# Mutations at the interface of a nanobody with the ribonuclease P protein component

The target, the ribonuclease P protein component, has the sequence: MTPPETPTSGTATQGTESPAVSVCLDVMKKRSDFLAAARARKQGTKAMMVQARKRRATESVDPDVIRIGYTCSKKVGNAVARNRAKRRMREVARLVLPKVGKPGWDYVLIGRRDETAVRDFVSLQGDLKYALKKLHSDG

The starting binder, a nanobody (VHH) of 116 residues, has the sequence: EVQLVESGGGLVQAGGSLRLFCAASGFTDTIATDAWLRQAPGKRREWVALIRGSGTIFYADSVKDRFTISRDNAKNTVSLQMNSLKPEDTAIYFCARRLSLFSRLWGQGTQVTVSS

Co-folded model of the target and the binder:
Amino acid sequence: MTPPETPTSGTATQGTESPAVSVCLDVMKKRSDFLAAARARKQGTKAMMVQARKRRATESVDPDVIRIGYTCSKKVGNAVARNRAKRRMREVARLVLPKVGKPGWDYVLIGRRDETAVRDFVSLQGDLKYALKKLHSDG
Amino acid sequence: EVQLVESGGGLVQAGGSLRLFCAASGFTDTIATDAWLRQAPGKRREWVALIRGSGTIFYADSVKDRFTISRDNAKNTVSLQMNSLKPEDTAIYFCARRLSLFSRLWGQGTQVTVSS
């Protein structure tokens, strides 16, 4: 059995013939987008806090795109600790969001002290899947 | 083999109209989420209009009330009617179709040039 190839976040190449397929997952960078997510619904897990919001039709963002942001509280530690936590969250998101993310939603993963950097990787994936199930189904 | 092929681009004067077409071929399912995007010289690609499989339609603010996206399921085509064109609308226009939760297929694009 051949291992599945991990999707690469890509930008369509303008004016060239390939590639014809690109990933619909963008990384959030603007402070205002993080603030909007922070005001929305959230779900804590052992190793991360997850914020999620469905973008409104009036926003000027491609409604087919899933956006993902990564951040850490100051409690996670110094820059090395925060970068390690973010790296792990990026890897988990790369595996989980293409399967369970929803077009037109923003997600922010927030690293936790002592847990994000060391939690078993399969368990970390489970944490994200659990959080998204709760956040998508919440009435 | 699945493909998207754009057509209908060209040169048009400001205030004019143009209709773009996107022909989808090789798909077994004609109900999909389709979009038009554009890229002007030196600019990032931007989303223009989108129609979901459900029929729900979205437009970018810059084109709202001037552009109309529509889909003909029998012909497996998506079109973009562009009215009241401005020089700022000059760009390569691409259609895109979502293949899965995480990927979209792109066409090669068609040039639209709006002269003043």

The site has three neighboring parts: a strand edge and its flanks at target A20 to C24, an acidic loop carrying target D62, P63 and D64, and a nonpolar patch around target P98 and P103. The binder's CDR3 reaches all three, and its R98 and R104 form salt bridges to the acidic loop. CDR2 and framework residue W47 also meet that loop, while framework residue W106 lies along the strand.

All structures and changes in binding described here are computational predictions, not experimental observations. Numbering is sequential along each chain and follows no antibody scheme, and residues belong to the binder unless marked as the target's. Each variant is made from, and compared with, the best design so far, called the parent.

## The acidic loop and its surroundings

The CDR1 mutation T33S moves predicted binding upward. T33 only grazes target D64, whereas S33 forms a hydrogen bond to it. Serine keeps the hydroxyl and sheds a methyl group, which may let it turn more freely toward the carboxylate. Nonpolar contacts also appear between F102 and target V23 and between L105 and target V21. This variant becomes the parent.

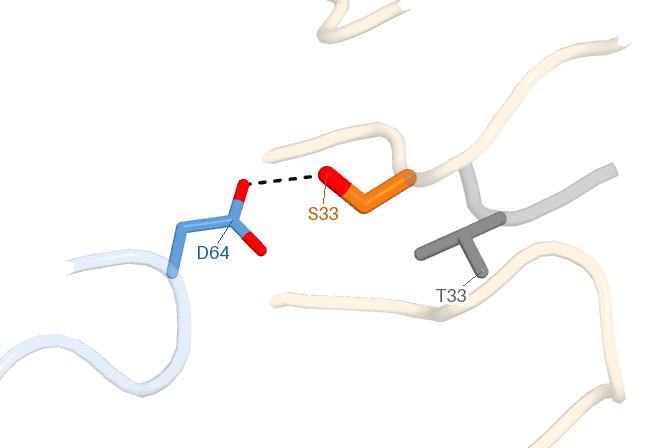
T33S beside target D64, with the old side chain in gray, the new one in orange and the target in blue. Only one of the repeated predictions is pictured each time, with dashes for its possible hydrogen bonds; the text follows the consensus of the predictions, so the two can differ.

Binding strength for the CDR3 variant R104K is predicted to be lower than for the parent, so R104 stays. Lysine keeps the backbone hydrogen bond to target S22, the contact with target C24 and the salt bridges to target D62 and D64. The contacts therefore do not explain the loss, although arginine's broad guanidinium group may span the carboxylates better than a compact amine.

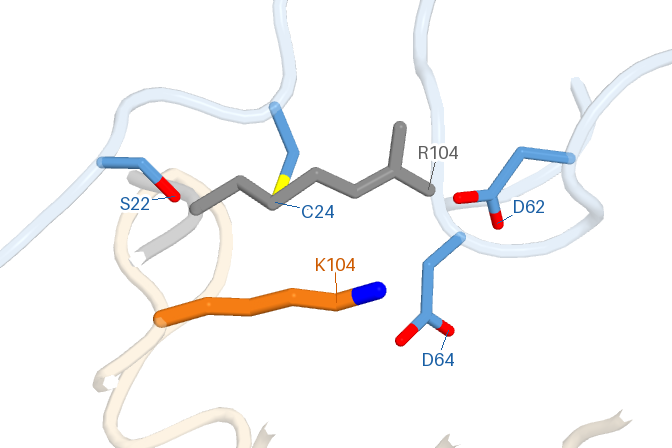
R104K with target S22, C24, D62 and D64.

As a result of F58M in CDR2 and R98K in CDR3, much predicted affinity is lost, and neither is kept. F58 rests against target A57 and P63, but methionine reaches only the proline. K98 still touches target D64, yet lacks arginine's salt bridge to it and the contact with target P103. Either mutation could be costly, and their effects cannot be separated here.

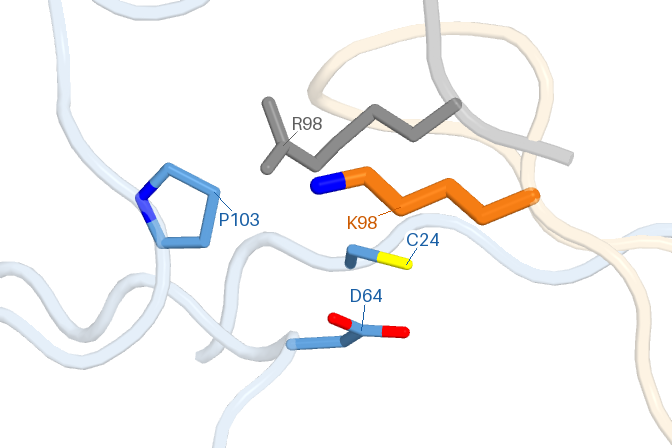
R98K with target C24, D64 and P103.

Owing to R104P, the modelled complex weakens greatly, and the parent stands. The variant cannot be placed reliably on the target, so any explanation rests on the old contacts. Proline has no charge to offer target D62 and D64, and its ring removes the amide hydrogen and constrains a backbone that pairs with target S22.

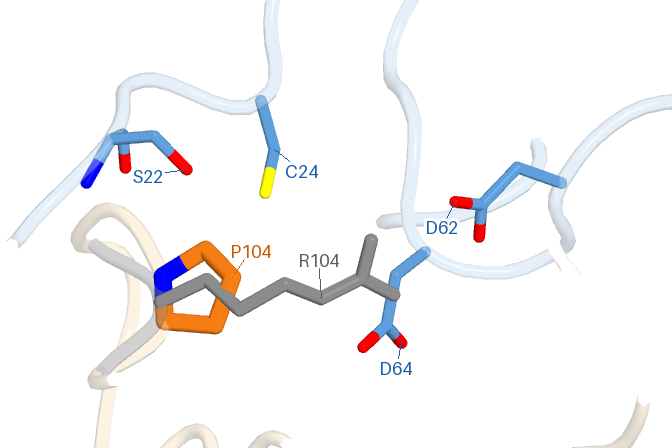
R104P laid onto the parent's pose, with target S22, C24, D62 and D64.

F58E appears detrimental to predicted binding and is dropped. Glutamate only brushes target A57 and P63, which the phenyl ring covered. The binder shifts, and R52 loses both its hydrogen bond to the backbone of target P63 and its salt bridge to target D64, while F102 exchanges target V23 for target K99. A carboxylate is probably a poor match for a nonpolar surface beside an acidic loop.

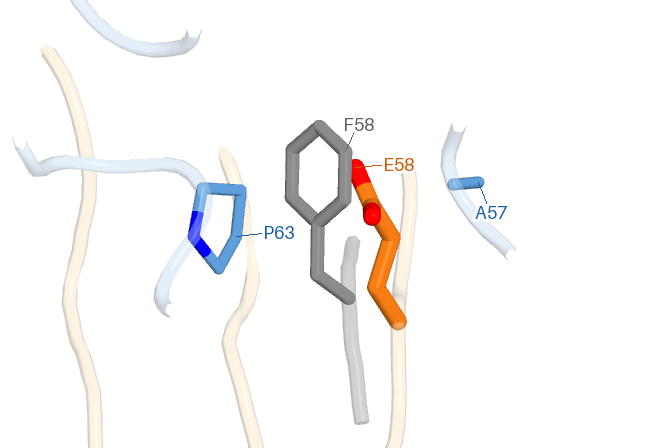
F58E with target A57 and P63.

## The strand edge and the flanking contacts

The pair F58Y and S103M leaves the computed stability of the complex about unchanged, and is not carried forward. Tyrosine covers target A57 and P63 as phenylalanine does. In CDR3, S103 scarcely reaches target V21 and S22, whereas methionine lies against the valine. That added nonpolar contact brings no evident benefit in this combination.

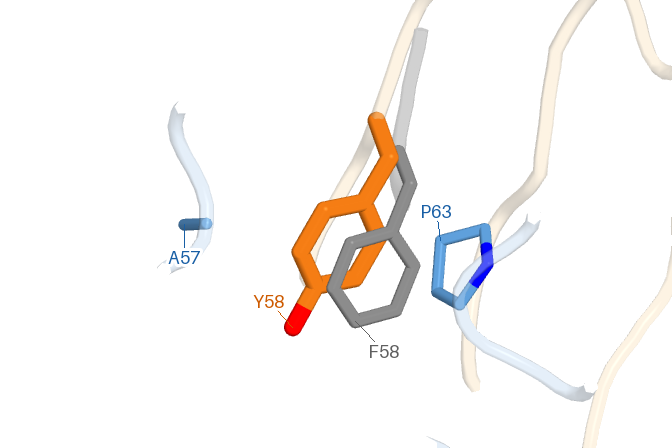
F58Y with target A57 and P63.

With S103P, predicted binding moves sharply downward, and serine is retained. No dependable bound arrangement emerges. Since serine contributes little contact and methionine is tolerated alongside F58Y, the likely cause lies in the backbone. Proline may distort the stretch between F102 and R104, whose main chains pair with target C24 and S22, respectively.

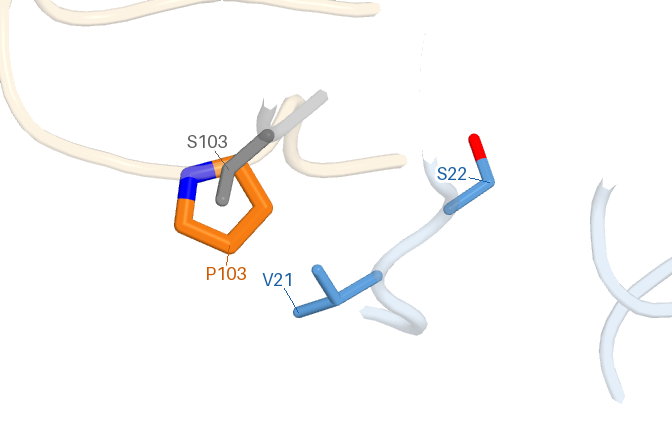
S103P laid onto the parent's pose, with target V21 and S22.

Binding strength for the variant carrying R52Q in CDR2 and F102Y in CDR3 is computed to be roughly level with the parent, which stays in place. Glutamine makes no lasting contact where arginine bonded to target P63 and D64. F102 touches target V23, L25, I66, L97 and P98 and pairs with the backbone of target C24, but tyrosine keeps only the valine contact. The binder also shifts, and W106 no longer rests against target S22. The contacts do not explain why these losses cost so little.

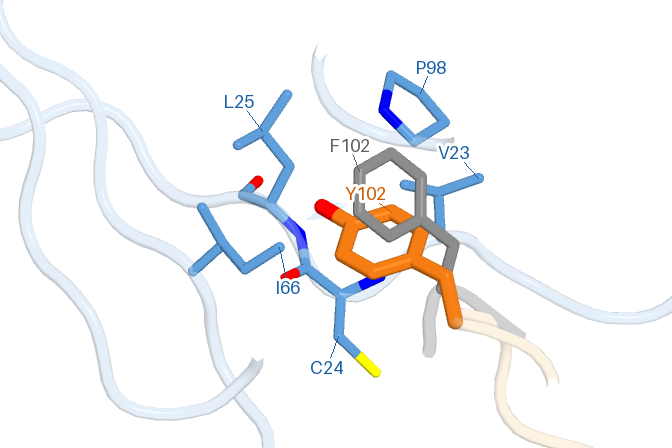
F102Y, with the parent laid onto the variant's pose, among target V23, C24, L25, I66 and P98.

As a result of L105Y in CDR3, predicted affinity is gained. Leucine touches target V21, while the larger tyrosine spans target P19 and V21. Aromatic rings sit well against proline and valine, and this wider coverage may outweigh what is lost elsewhere: the contacts of F58 with target A57 and of R98 with target P103, and the backbone hydrogen bond between F102 and target C24. The parent now carries T33S and L105Y.

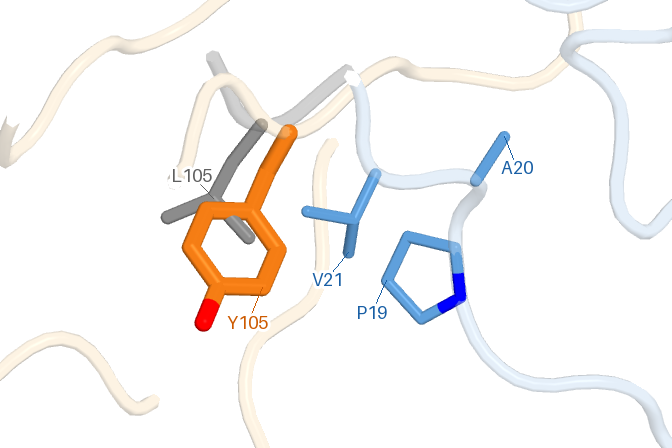
L105Y with target P19, A20 and V21.

Owing to Y105T, the complex is expected to weaken, so tyrosine remains. Threonine keeps the contact with target P19 but loses target V21, which both leucine and tyrosine reach. F58 regains target A57 and R98 regains target P103, without making up the difference. Position 105 seems to benefit from a side chain large enough to cover the valine.

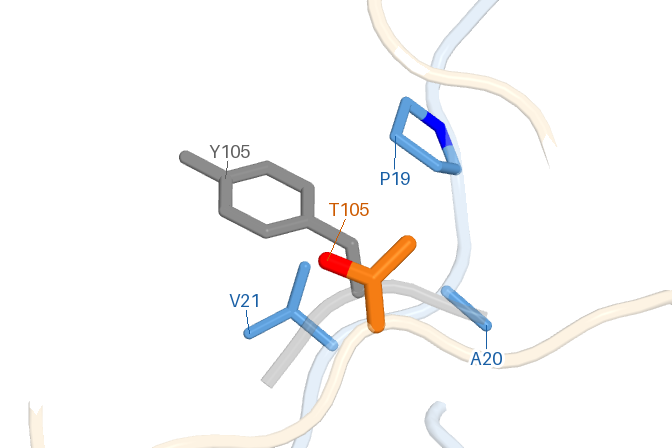
Y105T with target P19, A20 and V21.

## CDR1, CDR2 and CDR3 around the acidic loop

S33P appears highly detrimental to modelled binding and is discarded. Proline has no hydroxyl to bond with target D64 and makes no persistent contact of its own. The binder moves, bringing its D34 close to the like charge of target D64. Y105 loses target V21 and W106 loses a hydrogen bond to target S22, although F58 gains target A57 and L99 gains target V21. The missing hydroxyl, charge repulsion and a stiffer CDR1 may all contribute.

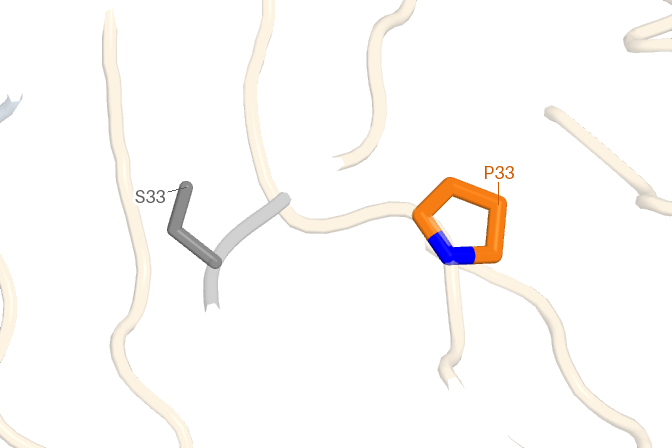
S33P, with the parent laid onto the variant's pose.

The predicted outcome of R52Y is a strongly destabilized complex, and the parent is kept. Arginine bonds to the backbone of target P63 and pairs with target D64, whereas the tyrosine variant has no trustworthy placement. The earlier variant containing R52Q gave up the same interactions at little net cost, which suggests that the difficulty lies in accommodating a bulky, rigid ring.

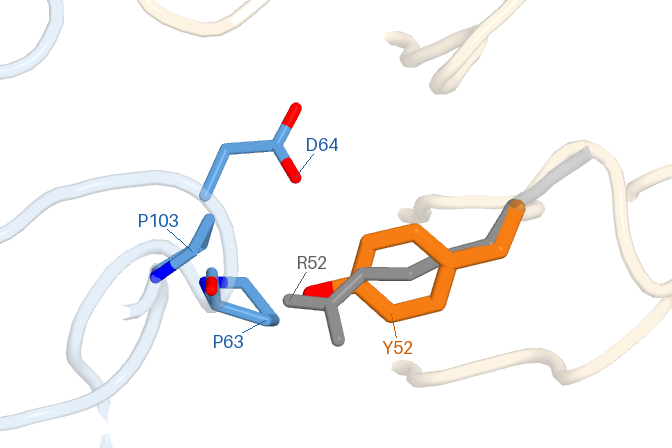
R52Y laid onto the parent's pose, with target P63, D64 and P103.

Together, F58N and R104I send predicted binding steeply downward, and neither is adopted. The bound structure is too uncertain to assign new contacts. Asparagine replaces the ring against target P63 with a small polar group, and isoleucine cannot form salt bridges to target D62 and D64. Single mutations have already shown both positions to be sensitive, so the loss cannot be assigned to either alone.

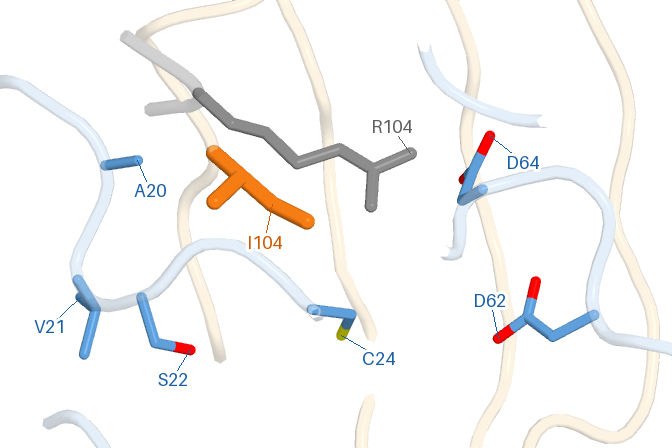
R104I with target A20, V21, S22, C24, D62 and D64.

## The nonpolar patch and the adjoining loop

Binding strength for the variant combining R52K and F102I is predicted to be higher than for the parent. In this parent F102 touches only target V23 and P98. Isoleucine keeps both, adds target I66 and P103, and restores the backbone hydrogen bond with target C24, suggesting that a compact branched side chain fits the patch well. Lysine gives up arginine's bonds to target P63 and D64 and finds no stable partner.

The binder also settles differently, with F58 against target A57, framework D61 against target S60, and framework R44 near the like charge of target K29. The contacts make F102I a plausible source of the gain, but no variant isolates it. Both mutations pass into the new parent.

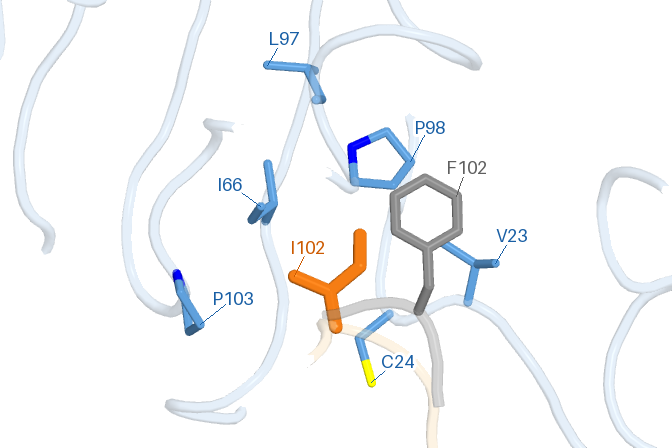
F102I, with the preceding parent laid onto the variant's pose, among target V23, C24, I66, L97, P98 and P103.

As a result of I102T and R104Y, a great deal of computed affinity is lost, and both are rejected. No convincing bound geometry is found. Threonine keeps isoleucine's branching but would bring a hydroxyl to the nonpolar patch, while tyrosine removes the positive charge facing target D62 and D64. Either change could account for the loss.

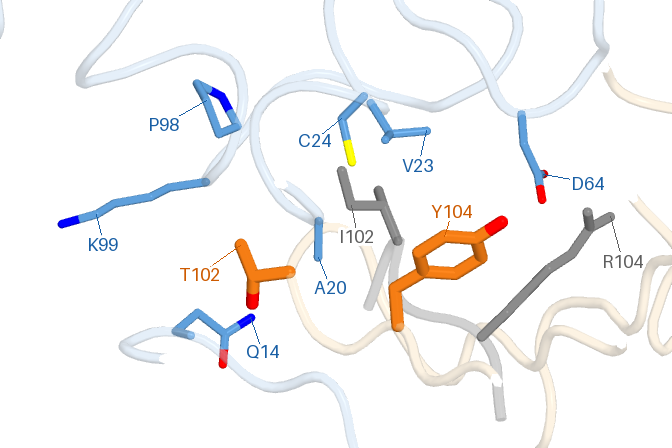
R104Y and I102T with target residues including V23, C24, D64 and P98.

R98H appears severely detrimental to predicted binding, so arginine stays. Histidine still lies against target D64 and P103, but the salt bridge to the aspartate is gone. Because histidine is shorter and mostly uncharged at neutral pH, the result suggests that the ion pair matters more than simple contact. The earlier variant containing R98K also lost this bridge despite keeping the charge, so reach and geometry probably count as well.

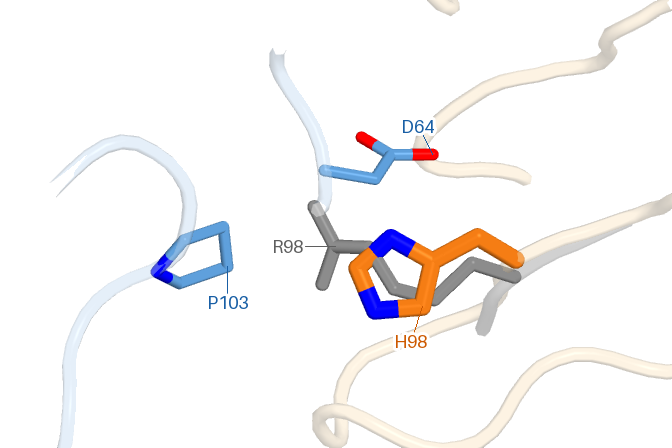
R98H with target D64 and P103.

F58Y, now made alone, leaves the modelled complex about as stable as the parent and is not taken up. Both rings cover target A57 and P63, and R44 moves away from target K29 without evident benefit. As in the pairing with S103M, the added hydroxyl seems to be tolerated while the aromatic surface is preserved.

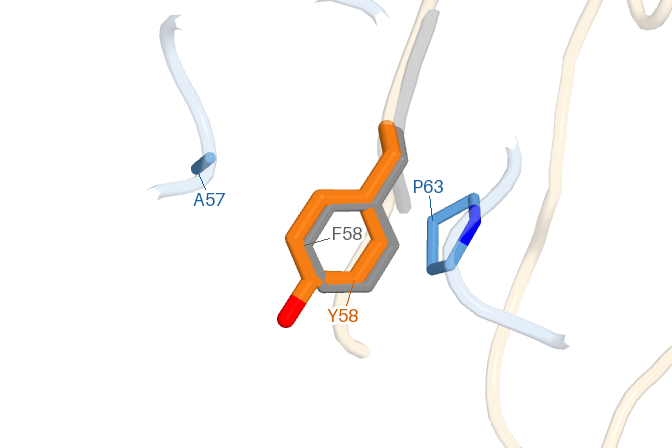
F58Y beside target A57 and P63.

## The interface as a whole

The best design overall carries T33S, R52K, F102I and L105Y. It is predicted to bind far better than the starting nanobody, and its interface is modelled with moderate confidence.

Its sequence is: EVQLVESGGGLVQAGGSLRLFCAASGFTDTIASDAWLRQAPGKRREWVALIKGSGTIFYADSVKDRFTISRDNAKNTVSLQMNSLKPEDTAIYFCARRLSLISRYWGQGTQVTVSS

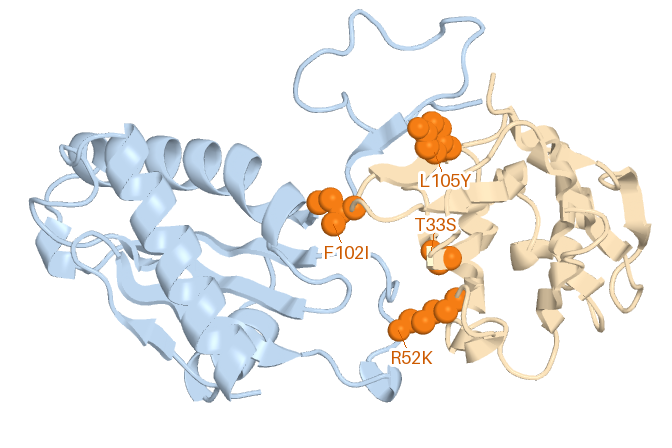
The whole final complex, with the target in pale blue, the binder in pale orange and the side chains that differ from the start as orange spheres.

At the target's acidic loop, the predictions favor arginine at binder positions 98 and 104, with R98 bridging to target D64 and R104 to target D62 and D64. They also favor a small hydrogen-bonding serine at 33, and an aromatic ring at 58, either phenylalanine or tyrosine, over target A57 and P63. Position 52 can do without direct contact, at least when 102 changes with it.

Along the target's strand, the favored binder pairs its backbone at 102, 104 and 106 with target C24, S22 and A20, and places a large side chain, preferably tyrosine, at 105 over target V21. The nonpolar patch is best served by isoleucine at 102, a preference seen only together with lysine at 52. The predictions argue against proline at 33, 103 or 104, tyrosine at 52, an acidic residue at 58, a small side chain at 105, and replacing R98 or R104, even with another basic residue.